# Designing a minibinder against a YdeI/OmpD-associated protein

A tyrosine near the target's C-terminus marks the binding site, lying against a phenylalanine and an aspartate on the binder's helix. The target is a YdeI/OmpD-associated family protein from an unclassified Zunongwangia, possibly a single domain of it, and the binder has 88 residues. All structures and binding changes here are computed, and none is measured.

Target sequence: MLKYVAEATANQKLGAIVKPEISKQLILPPELKDLFKKDEELKKDFAKLPDCKQREYGEYIIEAKKESTKQRRLEKIIPLIKKGVGLNDHYRKT

Starting binder: EIKIKKLRFGPNGYYSVIVYARKGGKEYRFDIRARREGKNYYRVRFYAFKKNKSGRFEEPGSRTRYLSSEPTEQFLRDVMDDLIEDVQ

Predicted starting complex, target first:
């Protein structure tokens, strides 16, 4: 692991009125659909997640630009889905 | 050594930091913008830039993550590592 050399700058003046993302529509990537065709238990585990977590996983796969990144991310989310947790829930477990 | 200053979210629930990173002889810049959208709901957007040969940072796009708590330094580092692998 390489250490980052970081310079953090506090910035309070972005002033951006960022329109909230109104995406309540789940976009299921083809790679995830294919995984569910092969593994019905995983499909059931995914369907039990709240909608916000389902969307989070879908977006995580869609945003990858490299095929190798997509495959690595698919492998990462499978055990998380089986545990019934979201993508980043482990950073705060209390 | 990465030092990310802890910033309190302002009255509008916003937090921003810029991080410069080096990996494998290449330089990256991350504009990280976090927004508290509810008591236990944080949205964090990462804008990742890779320094090209001319010394200019080019943006490959933005990525969004969601948390139920304030972003930790470890979370930020893990996401930046993940993004570097997807960025040429």
């Amino acid at each position: 692991m390489l250490k980052y050399v970081a310079e953090a700058t506090a910035n309070q003046k972005l002033g951006a009125i960022v329109k909230p993302e109104i995406s309540k529509q789940l976009i299921l990537p083809p790679e995830l659909k294919d995984l569910f065709k092969k593994d019905e238990e995983l499909k059931k585990d995914f369907a039990k997640l709240p909608d916000c977590k389902q969307r989070e996983y879908g977006e995580y796969i869609i945003e990858a630009k490299k095929e190798s990144t997509k495959q690595r991310r698919l492998e990462k989310i499978i055990p998380l889905i089986k545990k019934g947790v979201g993508l980043n829930d482990h950073y705060r477990k209390t | 050594e990465i030092k990310i200053k802890k910033l309190r979210f302002g009255p509008n629930g916003y937090y921003s930091v810029i991080v410069y990173a080096r990996k494998g002889g290449k330089e990256y810049r991350f504009d990280i913008r976090a927004r508290r959208e509810g008591k236990n709901y944080y949205r964090v957007r990462f804008y990742a830039f890779k320094k090209n040969k001319s010394g200019r940072f080019e943006e490959p796009g933005s990525r969004t993550r969601y948390l139920s708590s304030e972003p930790t330094e470890q979370f930020l580092r893990d996401v930046m590592d993940d993004l570097i692998e997807d960025v040429q």

At the start, binder F75 and D78 meet that tyrosine, target Y91. Binder D86 sits against the target's A64–K66 loop, and the binder's fourth strand runs past target E56, Y60, E63 and N88. Each candidate is built on the running best and compared with it. Replacements always refer to binder positions.

## The strands and the contact near target Y91

The first candidate is Y41R+L67V+S68P. Binder Y41, on the third strand, grazes target R55, L67 on the fourth rests on target N88, and S68 in the following loop has no steady contact. It is predicted to bind better and becomes the running best. V67 keeps the N88 contact, P68 packs against target D89, and R41 brushes target C52 and E56. Binder S69 also gains a hydrogen bond to the backbone of target K93. Proline may stiffen the loop, and arginine may suit the acidic E56, but their contributions cannot be separated.

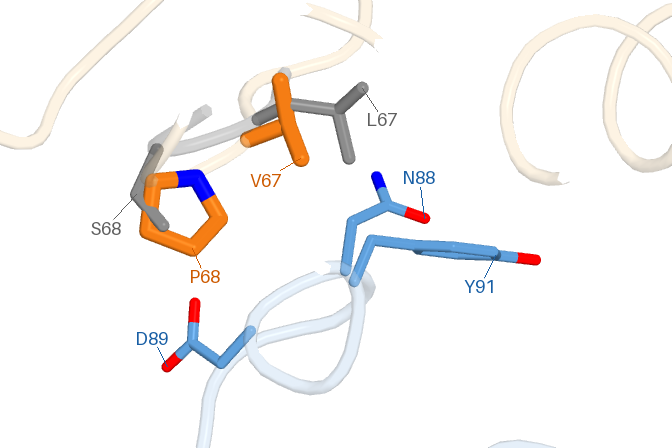
L67V+S68P beside target N88, D89 and Y91, with old side chains gray, new ones orange and target residues blue. Here and below, any dashes link polar atoms that lie close in one sampled model; some don't hold up in repeat predictions, and the text doesn't count them.

G24N+R33E changes a loop residue and a second-strand residue, neither in steady contact with the target. Predicted affinity is about the same, so the running best stays. Neither new residue engages the target, and a hydrogen bond from binder D82 to target Y60 disappears at no apparent cost.

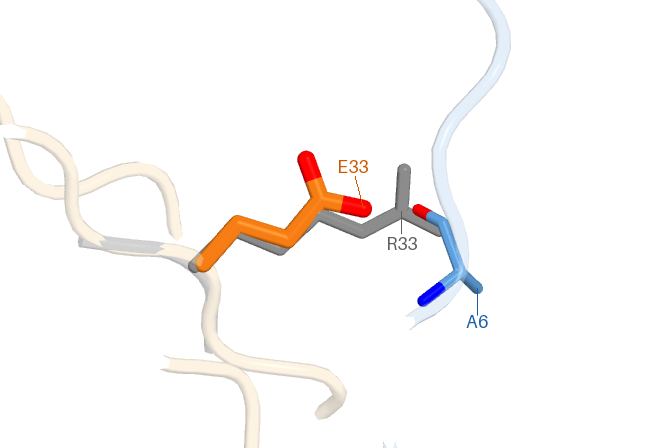
R33E near target A6, with the old binder overlaid on the new pose.

In K5L+F75Y+D81G, loop residue K5 has no lasting contact, while on the helix F75 packs against target N88 and Y91 and D81 skims target Y4. The candidate is predicted to bind far worse and is dropped. No reliable bound arrangement emerges. The added hydroxyl may fit poorly at position 75, or glycine may weaken the helix.

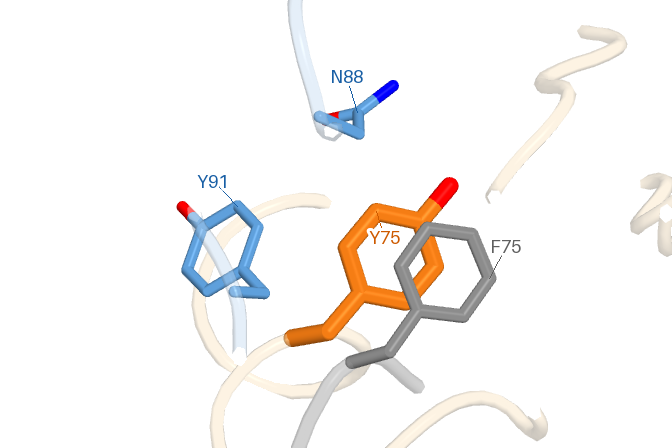
F75Y beside target N88 and Y91.

I18T replaces a first-strand residue that lightly touches target A8 and T9. The predicted effect is neutral, and I18 is retained. Threonine makes no steady contact, suggesting that the original one contributes little.

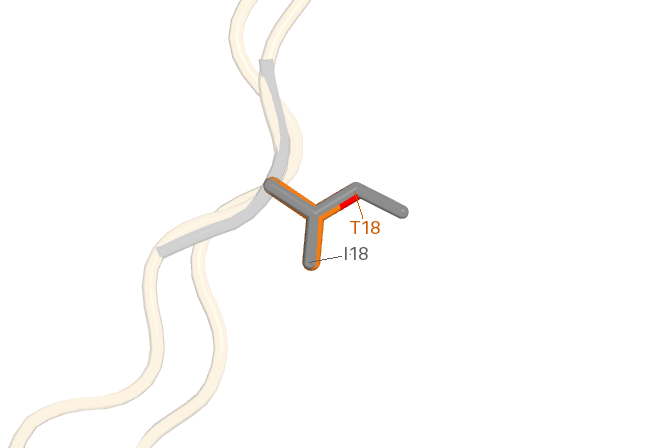
I18T in an overlay of the old binder on the new pose, with no target residue close enough to draw.

Y20N+R45Y alters two strand residues: Y20 grazes target V5, A6 and E7, and R45 grazes target K19 and E21. Predicted binding holds level, and the pair is not kept. N20 forms a backbone-to-backbone hydrogen bond with target V5, Y45 has no steady partner, and binder Y14 settles against target N11. The backbone bond does not inherently require asparagine.

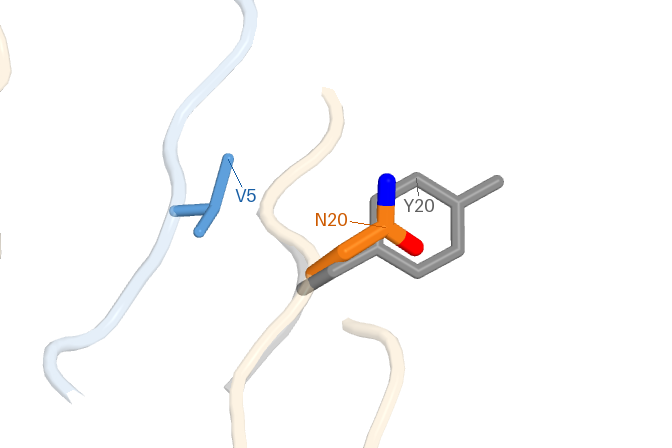
Y20N beside target V5, with the old binder overlaid.

A48V enlarges a third-strand residue with no stable target contact. This candidate is an equally good predicted binder and is set aside. The pose shifts and binder D82 loses its bond to target Y60, but valine does not engage the target either.

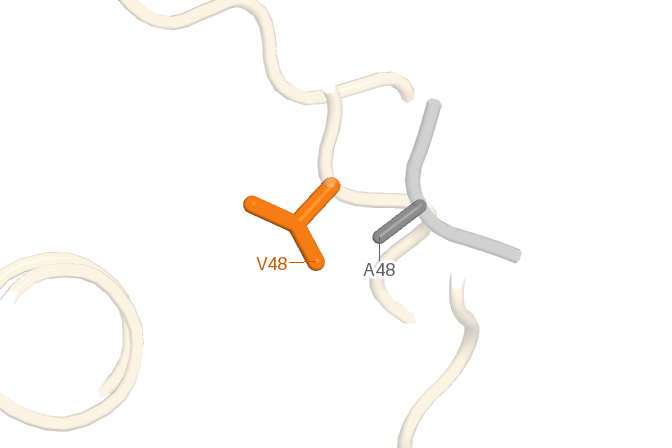
A48V, with no target residue within drawing range.

## The binder helix and the target's A64–K66 loop

N12Q+D86R pairs a loop position lacking steady contacts with one near the helix end. There, D86 packs against target A64, K65 and T69, and hydrogen-bonds to T69 and to the backbone of K65 and K66. Predicted affinity falls sharply, and the candidate is discarded. The complex has no dependable pose. A short carboxylate suits backbone NH groups and nearby lysines, so a long, positive arginine is the likely problem, although it is not tested alone.

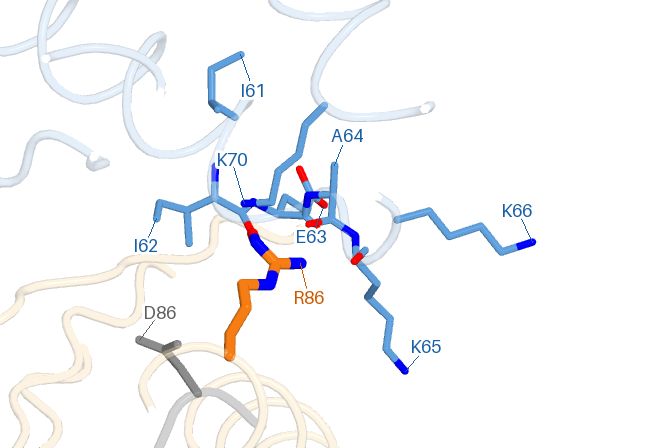
D86R beside target I61 through K66 and K70.

D78W+M80F+D86Q changes three helix residues. D78 packs on and hydrogen-bonds to target Y91, M80 just reaches target Y4, and D86 holds the loop as described. The result is a much poorer predicted binder and is not carried forward. Again, the binder cannot be placed with confidence. Both candidates lacking D86 fare badly, which suggests that its charge and length matter, though the added aromatic bulk or the loss of D78 could also be responsible.

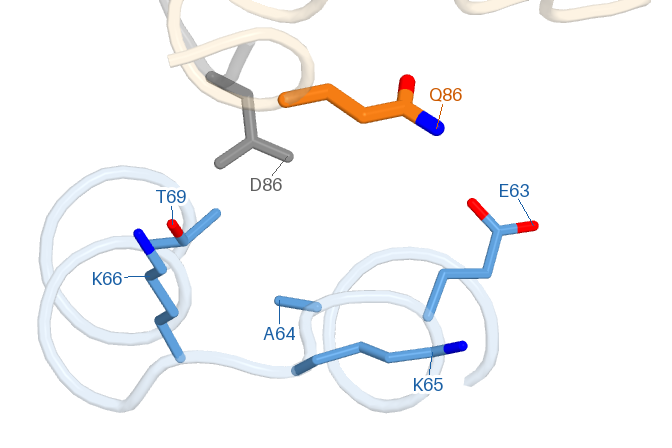
D86Q beside target E63, A64, K65, K66 and T69.

## The fourth strand near target K65

P60V replaces a fourth-strand proline that has no consistent target contact. Predicted affinity barely moves, leaving the running best in place. V60 makes a backbone hydrogen bond to target K65, while binder D82 loses its bond to target Y60. Binder R63 trades one positive neighbour, target K65, for another, target R73, so any repulsion probably persists.

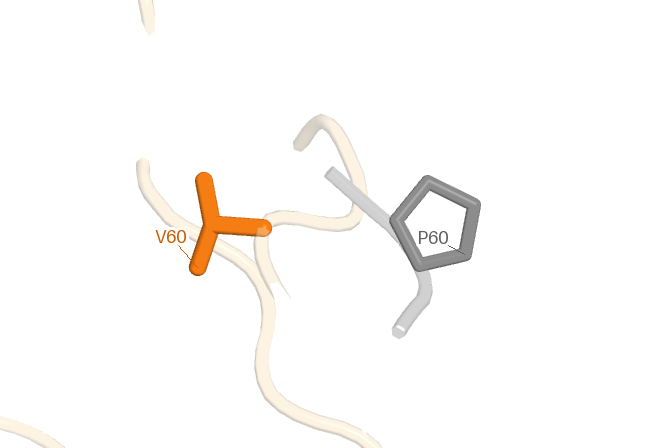
P60V with the old binder overlaid and no target residue near enough to show.

E59T removes the adjacent glutamate, which forms a salt bridge with target K65. The candidate is predicted to bind about as well and is not adopted. Threonine has no steady contact, the pose shifts, and binder I2 leaves target A6. The salt bridge appears dispensable, perhaps because water competes for both charges.

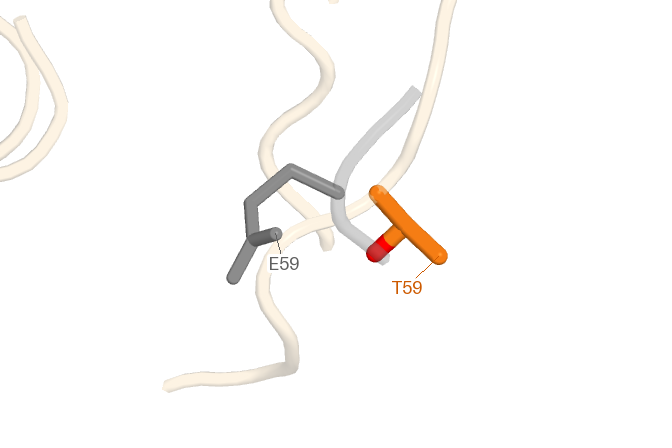
E59T with the old binder overlaid and no target residue in range.

## The target's N-terminal stretch and the binder's outlying residues

R8D+R22Q replaces a loop arginine without steady contacts and a first-strand arginine that skims target K3, Y4 and V5. The predicted effect is negligible, and both arginines stay. D8 finds no partner, while Q22 forms a backbone-to-backbone hydrogen bond with target K3, an interaction that need not depend on its side chain.

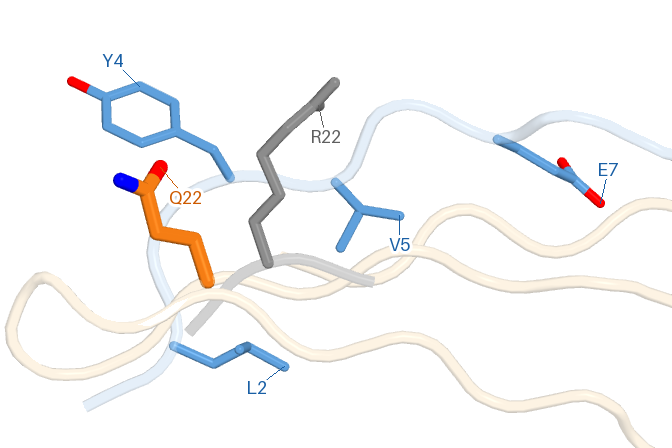
R22Q beside target L2, Y4, V5 and E7.

K23R changes the next strand residue, which lies against target L2 and Y4. Predicted binding is essentially unchanged, so lysine remains. Arginine makes no lasting contact, and as the pose shifts, binder I2 and A21 lose their packing on target A6 and Y4. This edge seems able to loosen with little penalty.

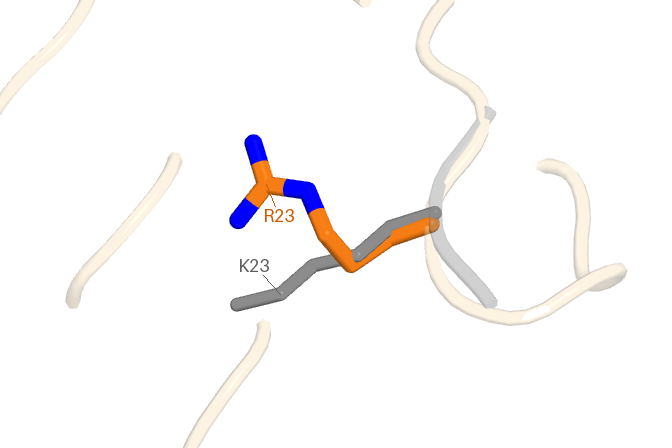
K23R with the old binder overlaid and no target residue close enough to include.

R22K swaps the arginine that grazes target K3, Y4 and V5 for another positive residue. Predicted affinity stays level, and the replacement is passed over. Lysine has no steady contact, binder I2 leaves target A6, and binder Q88 loses a backbone hydrogen bond to target K66. Together with the glutamine variant, this suggests that position 22 is tolerant.

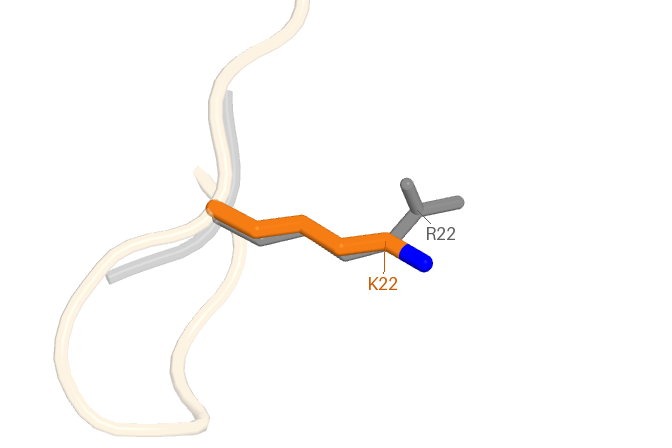
R22K with the old binder overlaid and no target residue near enough to draw.

Y14R+S16A alters the first strand, where Y14 packs on target A16 and S16 hydrogen-bonds to the backbone of target N11. It is a comparable predicted binder and is not kept. Both contacts vanish and the pose shifts, also separating binder I2, A21 and D82 from target A6, Y4 and Y60, respectively. These contacts apparently carry little of the interface.

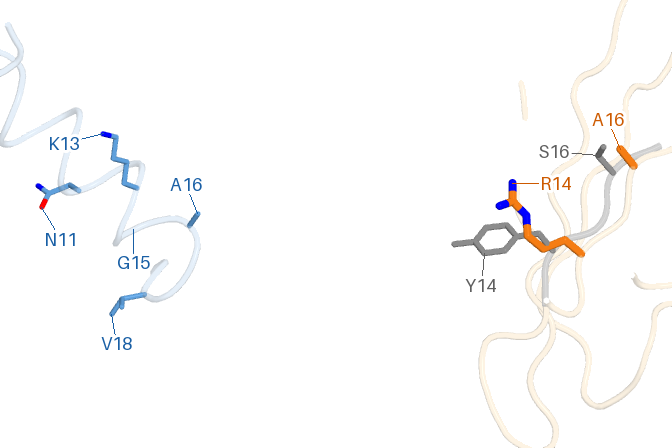
Y14R+S16A near target N11, K13, G15, A16 and V18.

In I4V+K5E+Q74F, loop residue I4 brushes target A8, K5 has no steady contact, and helix residue Q74 just touches target Y91. The predicted effect is strongly negative, and the candidate is dropped. No trustworthy pose is found, which such faint original contacts do not explain. Crowding near target Y91 is one possibility. K5 also changes in K5L+F75Y+D81G, so a role for that lysine cannot be excluded.

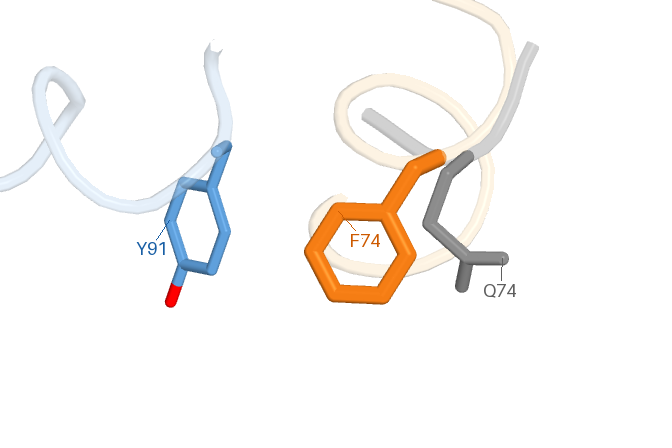
Q74F beside target Y91.

E1S shortens and neutralises the binder's first residue, which grazes target Y4 and A6. Predicted affinity rises, and this candidate becomes the running best. Serine only brushes Y4. Elsewhere, binder P60 gains a backbone hydrogen bond to target K65, and binder D82 loses its bond to target Y60. The local contacts do not account for the gain.

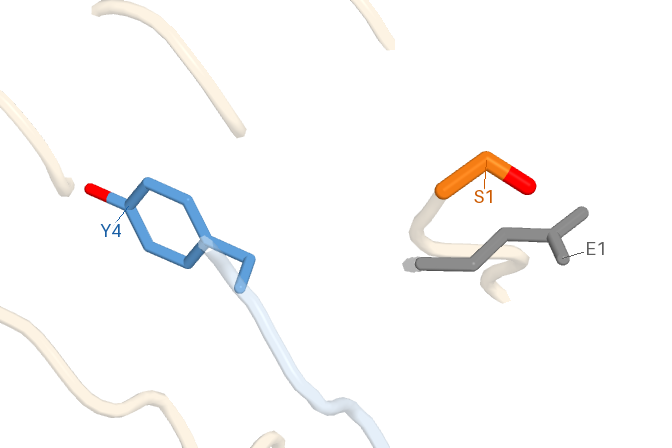
E1S beside target Y4.

## The fourth strand near target E63

P60V+R63A changes two fourth-strand residues. P60 now has its backbone bond to target K65. R63 packs on target E63, forming a salt bridge with it and a hydrogen bond to its backbone, but also lies near the positive K65. The candidate is predicted to bind better and takes over as the running best. V60 and A63 only graze K65 and E63, respectively, while binder T64 gains a backbone hydrogen bond to E63 and binder V87 packs on K65. Removing the arginine may relieve repulsion and let the strand settle. P60V alone has a neutral predicted effect on an earlier background, which points toward R63A without isolating it.

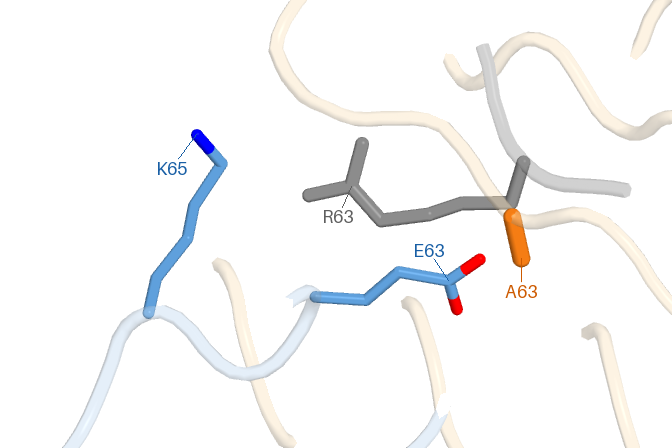
R63A beside target E63 and K65.

K53S+S62R replaces a loop lysine with no steady contact and a strand serine that skims target E63. Predicted binding shows no clear change, and the running best stands. S53 finds no partner, and R62 merely brushes E63, so the opposite charges seem to offer little. Binder I2, K23 and R33 lose their packing on target A6, L2 and L14, respectively.

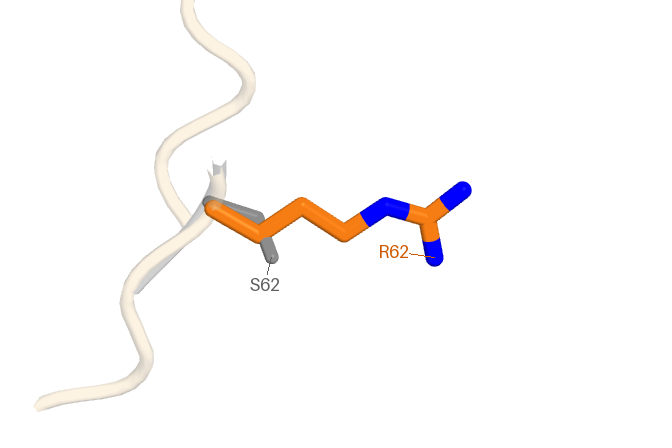
S62R with the old binder overlaid and no target residue close enough to show.

## The complex as a whole

The best design overall carries E1S+Y41R+P60V+R63A+L67V+S68P. It is predicted to bind far better than the starting binder, with a confidently modelled interface.

Final binder: SIKIKKLRFGPNGYYSVIVYARKGGKEYRFDIRARREGKNRYRVRFYAFKKNKSGRFEEVGSATRYVPSEPTEQFLRDVMDDLIEDVQ

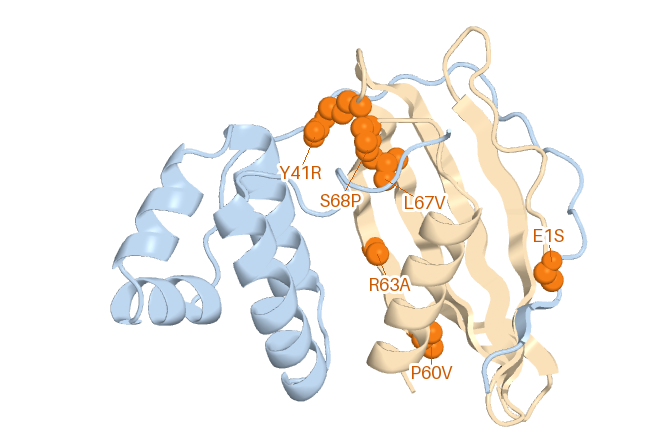
The whole final complex, with the target pale blue, the binder pale orange and side chains that differ from the start as orange spheres.

## What the target wants from a binder

The predictions favor an acidic helix face against the target's basic patch. Binder D86 supplies a short carboxylate for the backbone of target K65 and K66 and for T69, while binder D82 pairs with target R72 and R73. At target Y91, they favor retaining the nonpolar ring of binder F75 and the hydrogen-bonding D78. The evidence for positions 75, 78 and 86 comes from combined replacements, and position 82 is never varied.

Along the fourth strand and its loop, the favored design has compact residues at binder 60, 63 and 67, and proline at 68 against target D89 and R92. Its positive charges find acidic partners: binder R41, R43 and R65 pair with target E56, E21 and E63, respectively. The first strand bonds through its backbone to target K3 and V5 and tolerates varied side chains, while serine is preferred to glutamate at binder position 1.

The predictions argue for caution with longer residues at binder 86, added bulk around target Y91, glycine within the helix and a long positive side chain at binder 63, close to target K65.